The target was glutaredoxin from Spirochaetales: MSVTLILNGGIKSCCSVTPTEVVKNSVRSWLPEEVELKVIDITNEPYELSGLAATAEKYFKEKVYPLVYVKDQLAMIGGVPNKKELLGMVKGEIEFGITEKDIVEAAKSLGYAE

The starting antibody Fv, numbered sequentially along each chain, was: VH: QVQLVQSGAEVKKPGSSVKVSCKASGGSISNFPISWVRQAPGQGLEWMGWIFPFFDATNYAQKFQGRVIITADESSNTAYMELNSLKSEDTAVYYCAKAKPSSGGGGINYLGSPLDIWGQGTMVTVSS VL: DIVLTQTPLSLPVSLGDQASISCRSSQSLVNSKGKNYLHWYLQKPGQSPKLLIYKASNRFSGVPDRFSGSGSGTDFTLKISRVEAEDLGVYFCSQTYQLSSTTFGAGTKLELK

Folding the sequences together gives this model.
């Protein structure tokens, strides 16, 4: 059981940035000990996106971050779940999954594709 | 808990413009879509458009295209709806409302979500 | 554009009655994953609308279990198993299947006989 976060320098809001280490500590505190947590900050290390995340990056560029994976499946693009949502996905109580069609339709709706 | 508080009632003359504000608390407006919905007296709900500041995206209902401008000021955590070339039929209560976070919500996962938190409404009266 | 047609427009009831409100869409609202992008709102007199049911059948937080939604594709139903005084008001269906063109039905007024 694993959760992977891929960040671009933390989580940004209008007037502040939650640093990657703060995000990591918060998410670690939510998750049971047996759940593996991997946090990658692309400002600290080279990282190449693949699969659906690479498709999403083609449209959204830097706005694809944060990326969230649960059980090696892409669960979120451009956001991080709250504690309840993340635990629900980990426990199999919340259904998740992003398809290529979801990405293309979102890109069109948000003005990133025609 | 996010809350949305709108600016006060306005009385306008035909041909003028109105700009209604929607201030969020308990969350950043950058992180979720904000829609504007109006309701003429005794009538139903009419969606006008939305803004999703994180993606720099806006969408307008075809009926309002060219007359409505929806913006956000992230530093004041406030969204705005400006309606131009006002007519008497624009007399309505104007609501702002935010998208519900979906299961596994955030980012593109907000798209297709319903509206879970609504402002109190702003009465705009257009009369000569 | 997707048109939502609600029936009836006015639904007089006695307290304790079962109520049923229909919403018909001019186009299918189900996506390839089987999710229906049809939602229900209640607007009580003098109040802002409130979300009741999302994606056809999911009760929003705090909504009593006497409210239920059903249907798929083009035909959707909101049911209230036992109407209470606090349930009176106008019910709207809404679609978000078209991400850039949200629409509402005309509303169904639930009122006492």
């Amino acid at each position: 059981m694993s959760v992977t976060l891929i960040l671009n320098g933390g989580i940004k809001s209008c007037c502040s940035v939650t640093p990657t280490e703060v995000v990591k500590n918060s998410v670690r505190s939510w998750l049971p000990e047996e759940v593996e947590l991997k946090v990658i900050d692309i400002t600290n290390e080279p990282y190449e996106l693949s699969g659906l995340a690479a498709t999403a990056e083609k449209y959204f560029k830097e706005k694809v971050y944060p990326l969230v994976y649960v059980k090696d499946q892409l669960a979120m693009i451009g956001g991080v779940p709250n504690k309840k949502e993340l635990l629900g996905m980990v426990k199999g109580e919340i259904e998740f999954g992003i398809t290529e069609k979801d990405i293309v339709e979102a890109a069109k709706s948000l003005g990133y594709a025609e | 808990q996010v809350q949305l508080v709108q600016s006060g009632a306005e009385v306008k003359k035909p041909g003028s413009s109105v700009k209604v504000s929607c201030k969020a608390s308990g969350g950043s407006i950058s992180n979720f879509p904000i829609s504007w919905v109006r309701q003429a007296p005794g009538q139903g709900l009419e969606w006008m458009g939305w803004i999703f500041p994180f993606f720099d995206a806006t969408n307008y209902a075809q009926k309002f295209q060219g007359r409505v401008i929806i913006t956000a000021d992230e530093s004041s955590n406030t969204a705005y709806m400006e309606l131009n070339s006002l007519k008497s039929e624009d007399t309505a209560v104007y609501y702002c409302a935010k998208a519900k976070p979906s299961s596994g919500g955030g980012g593109i996962n907000y798209l297709g979500s319903p509206l879970d938190i609504w402002g109190q409404g702003t009465m705009v009266t257009v009369s000569s | 554009d997707i048109v939502l047609t609600q029936t009836p427009l006015s639904l007089p009831v006695s307290l304790g009655d079962q109520a049923s409100i229909s919403c018909r869409s001019s186009q299918s609202l189900v996506n390839s994953k089987g999710k229906n992008y049809l939602h229900w709102y209640l607007q009580k007199p003098g109040q802002s609308p409130k979300l009741l049911i999302y994606k056809a059948s999911n009760r929003f937080s705090g909504v009593p279990d006497r409210f239920s939604g059903s249907g798929s594709g083009t035909d959707f139903t909101l049911k209230i198993s036992r109407v209470e005084a606090e349930d009176l008001g106008v019910y709207f269906c809404s679609q978000t299947y078209q991400l850039s063109s949200t629409t509402f039905g005309a509303g169904t007024k639930l009122e006492l006989k």

All structures and changes in binding were computed, not measured.

## Light-chain position 99

The first mutation was L to Y at position 99, in CDR-L3, where the leucine only grazed target E105 and S109. The mutant's affinity was estimated to be close to the parent's. The tyrosine rested against E105, apparently to little benefit, and was not kept.

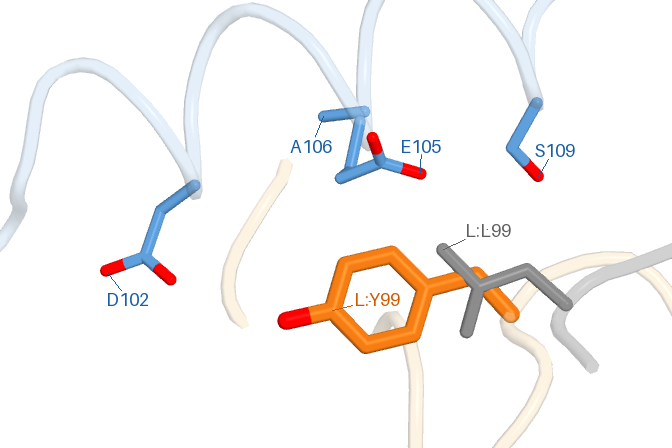
Light-chain L99Y near target D102, E105, A106 and S109, with the old side chain gray, the new one orange and target residues blue. Each close-up shows one of several predicted models, with close polar atoms joined by dashes; a bond that most other predictions lack is treated as absent in the text.

## Light-chain position 97

Also in CDR-L3, Y to V at position 97 replaced a residue with no persistent target contact. Predictions suggested this mutant might well bind more tightly, and it became the parent. The valine made no persistent contact either, and heavy-chain F54 lost its packing against target G78. The contacts did not explain the gain.

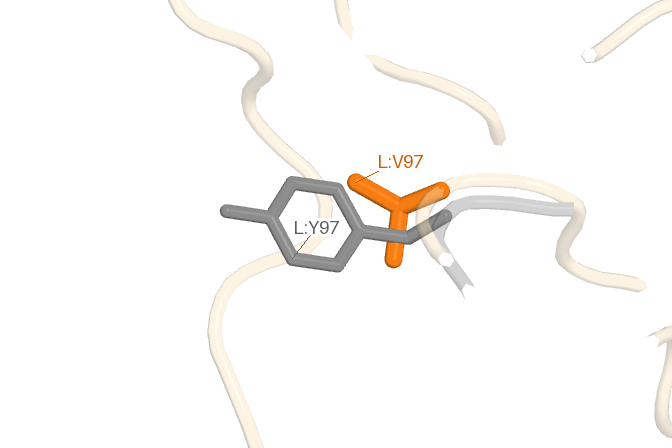
Light-chain Y97V, with no target residue close enough to draw.

## Light-chain position 99 again

L to Y at position 99 was retried in the new parent, whose leucine lay against target E105. Recognition was predicted to continue essentially unaltered. The tyrosine kept that contact and hydrogen-bonded to target D102, while heavy-chain F54 and I108 picked up target G78 and I103, respectively. Extra contacts again brought no evident advantage, and leucine stayed.

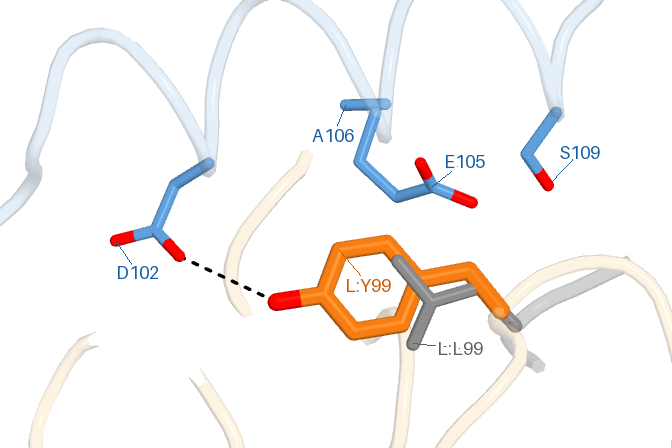
Light-chain L99Y beside target D102, E105, A106 and S109.

## Heavy-chain position 55

Next came F to D at position 55, in CDR-H2. The phenylalanine nestled among target F60, K63, L110 and Y112, with a backbone hydrogen bond to Y112. The mutation was expected to make binding far weaker. Aspartate only skimmed this patch, and although heavy-chain F54 gained packing, its hydrogen bond to target K63 disappeared. So did the heavy-chain D56 salt bridge to K63 and the heavy-chain W50 contact with target L110. A small, charged group probably suited this largely hydrophobic site poorly.

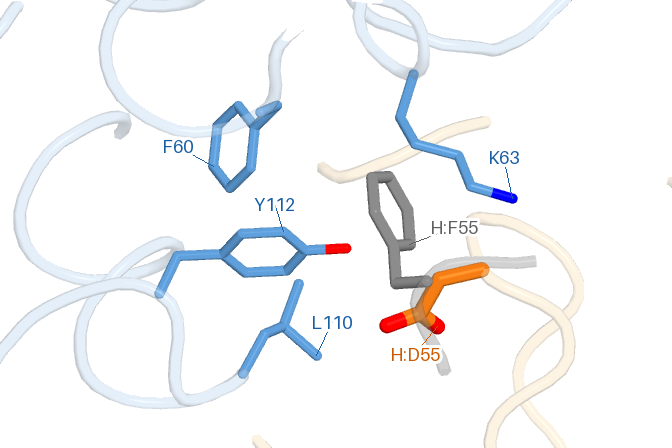
Heavy-chain F55D among target F60, K63, L110 and Y112.

## Heavy-chain position 54

F to G at position 54 removed the neighbouring ring, which leaned on target K63 while the backbone hydrogen-bonded to the same residue. According to the prediction, the mutant bound worse than the parent. The hydrogen bond survived, and light-chain L99 gained a backbone one to target S109, but the packing against K63 was gone. The ring's cover over the lysine's aliphatic stem seemed to matter.

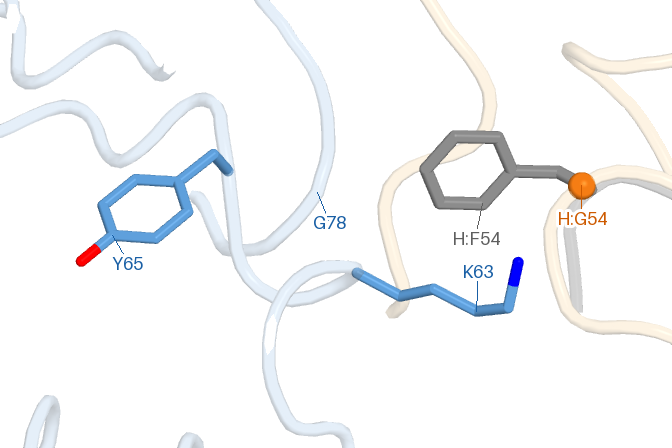
Heavy-chain F54G near target K63, Y65 and G78.

## Heavy-chain position 100

In CDR-H3, K to F at position 100 changed a lysine that had no stable contact with the target. Affinity was estimated to be higher, and this mutant became the parent. The phenylalanine likewise formed no stable contact, though heavy-chain F54 settled back against target G78. An indirect effect on loop shape was plausible, but the contacts left the cause open.

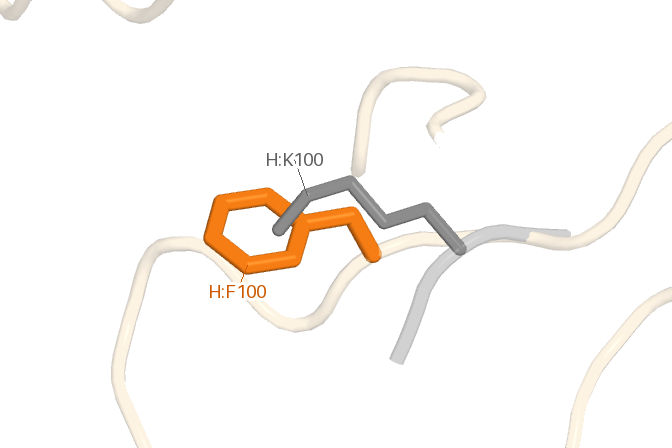
Heavy-chain K100F, with no target residue within drawing range.

## Heavy-chain position 55 again

F to R at position 55 replaced the ring lodged among target F60, K63, L110 and Y112. On the prediction, this mutant might well bind far less tightly than the parent. It could not be placed reliably on the target, so its contacts were unknown. With both charges faring badly here, loss of the hydrophobic ring was the likeliest common cause.

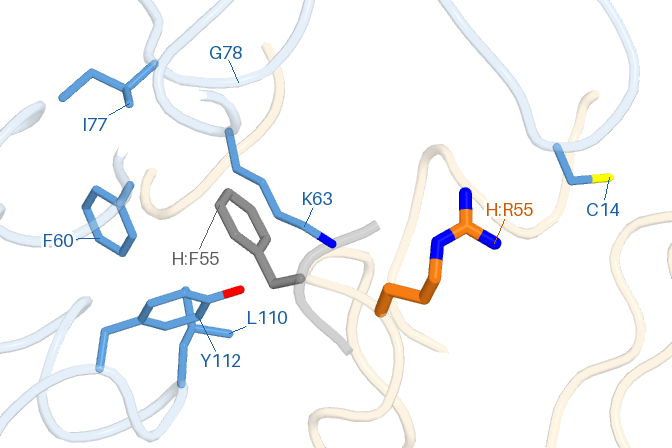
Heavy-chain F55R laid onto the parent's pose, near target F60, K63, L110 and Y112.

## Heavy-chain position 54 again

The mutation F to L at position 54 altered a residue now touching both target K63 and G78. Recognition was predicted to deteriorate. Leucine retained G78 and the backbone hydrogen bond to K63 but, like glycine, lost the packing against that lysine. Hydrophobicity alone appeared insufficient, perhaps because a flat ring covered the lysine better.

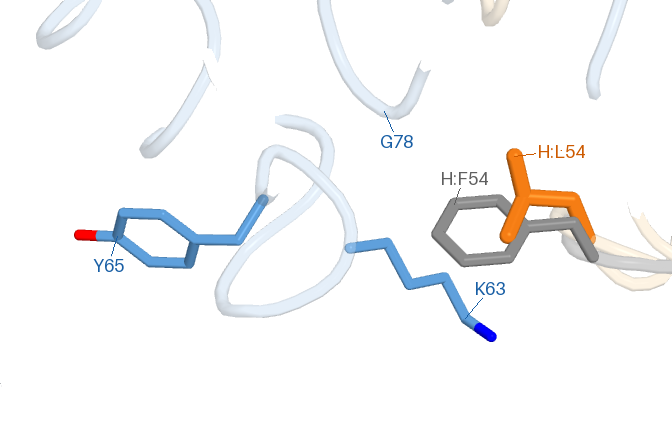
Heavy-chain F54L beside target K63, Y65 and G78.

## Heavy-chain position 109

N to S at position 109 shortened a CDR-H3 side chain that hydrogen-bonded to the backbone of target A75. The mutation was expected to make little difference to binding. Serine gave up the bond and merely brushed target I98, suggesting that the bond contributed little. The parent kept its asparagine.

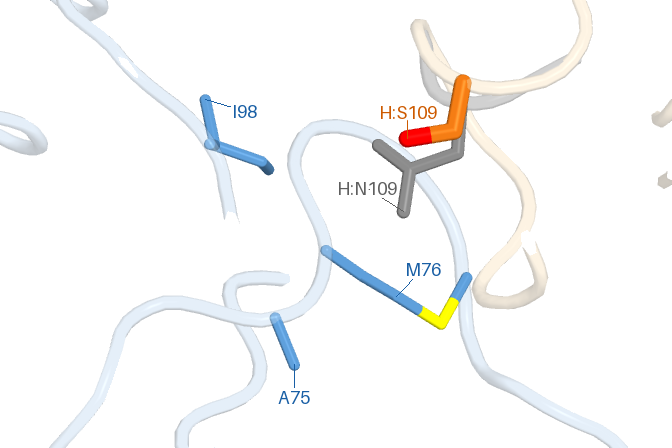
Heavy-chain N109S near target A75, M76 and I98.

## Heavy-chain position 107

G to R at position 107 added a long side chain where CDR-H3 passed lightly over target M76, I77, G78 and G79. In the prediction, the mutant bound far worse. Arginine lay against G78 and hydrogen-bonded to the backbones of I77 and G78. However, heavy-chain I108 lost its packing and backbone bond with I77, and heavy-chain F55 its packing against target K63. The bulk probably displaced more valuable contacts than it supplied.

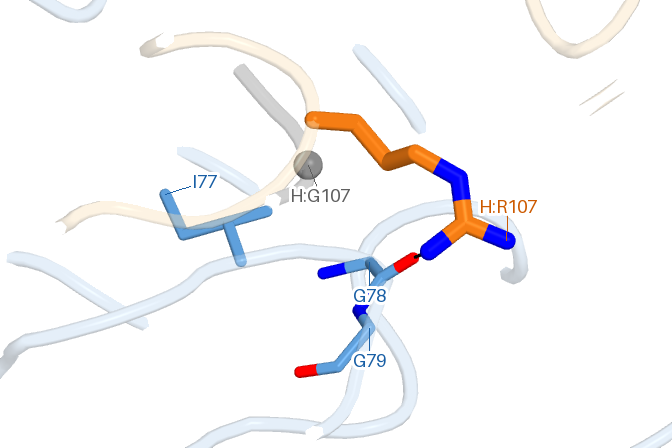
Heavy-chain G107R alongside target I77, G78 and G79.

## Heavy-chain position 108

I to L at position 108 swapped one isomer for another. The isoleucine sat against target F60, I77 and A106, sharing a backbone-to-backbone hydrogen bond with I77. Affinity was estimated to be far lower than the parent's. Leucine kept all these contacts, so they did not account for the drop. Isoleucine's β-branched shape may have fitted more closely or better supported the backbone pairing.

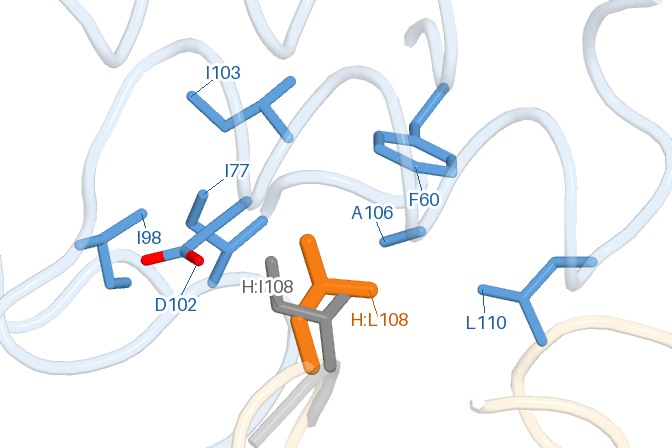
Heavy-chain I108L surrounded by target residues including F60, I77 and A106.

## Light-chain position 32

In CDR-L1, S to D at position 32 placed an acid where serine touched target K101. As modelled, the mutant might well bind about as tightly as the parent. Aspartate formed a salt bridge with K101 but also came close to the negatively charged target D102, while heavy-chain N109 gained contact with target M76. Attraction and repulsion may have cancelled, and serine was retained.

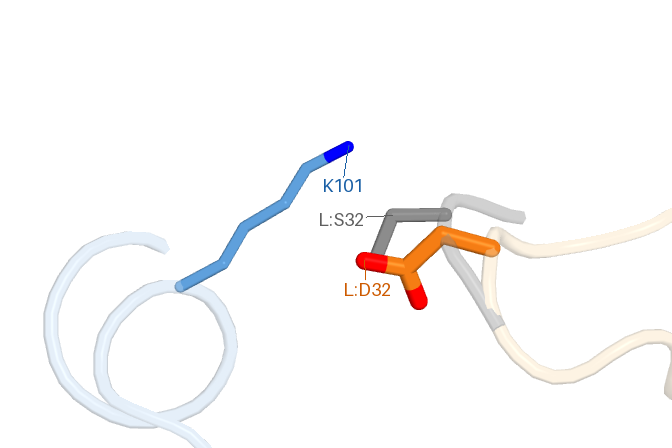
Light-chain S32D beside target K101.

## Heavy-chain position 105

G to N at position 105 changed a CDR-H3 glycine in glancing contact with target M76, P81, E85 and M89. Recognition was predicted to remain much the same. Asparagine instead brushed target I11, G78, G79 and V80, apparently trading one loose fit for another. It was not carried forward.

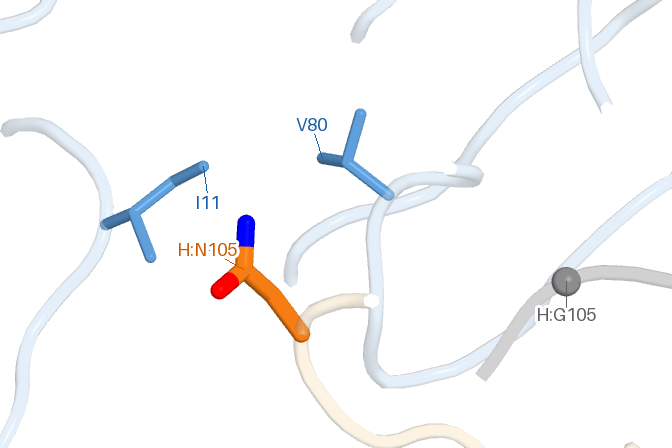
Heavy-chain G105N near target I11 and V80, with the parent laid onto the mutant's pose.

## Light-chain position 35

K to R at position 35 modified a CDR-L1 salt bridge to target E95. Binding was expected to be about the same. Arginine preserved the bridge, so either positive side chain seemed adequate, and lysine stayed.

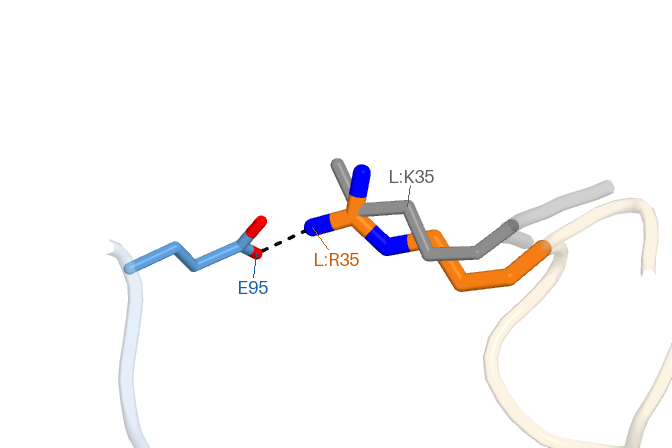
Light-chain K35R beside target E95.

## What the target wanted

The best design carried light-chain Y97V and heavy-chain K100F and was predicted to bind far better than the start, with a confidently modelled interface: VH: QVQLVQSGAEVKKPGSSVKVSCKASGGSISNFPISWVRQAPGQGLEWMGWIFPFFDATNYAQKFQGRVIITADESSNTAYMELNSLKSEDTAVYYCAKAFPSSGGGGINYLGSPLDIWGQGTMVTVSS VL: DIVLTQTPLSLPVSLGDQASISCRSSQSLVNSKGKNYLHWYLQKPGQSPKLLIYKASNRFSGVPDRFSGSGSGTDFTLKISRVEAEDLGVYFCSQTVQLSSTTFGAGTKLELK

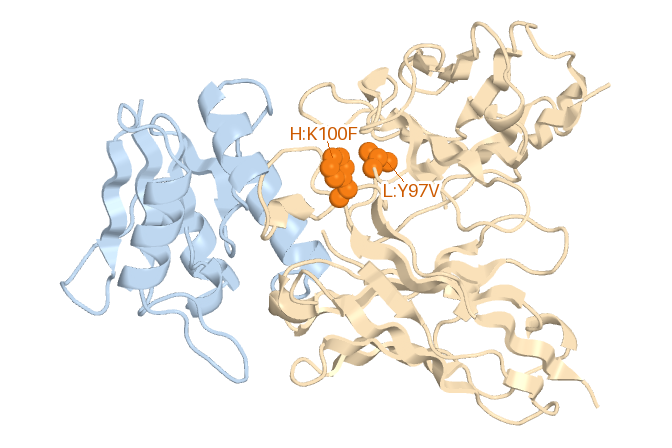
The final complex, with the target pale blue, the binder pale orange and side chains differing from the start as orange spheres.

Both retained mutations lay outside the steady contacts, while the core tolerated none of the substitutions tried. The predictions favored heavy-chain F55 and I108 against the hydrophobic surface around target F60, with I108 pairing to the backbone of target I77. They also favored an aromatic ring at heavy-chain 54 against target K63 and a compact glycine at heavy-chain 107.

Heavy-chain W50, F52, A57 and L111 covered target L110, and heavy-chain D56 paired with target K63, though none was varied. At the edge, positive light-chain residues 33 and 35 met target D102 and E95, and added polar contacts nearby brought no predicted gain. The predictions argued against charge at heavy-chain 55, bulk at 107, and even seemingly conservative leucines at 54 and 108.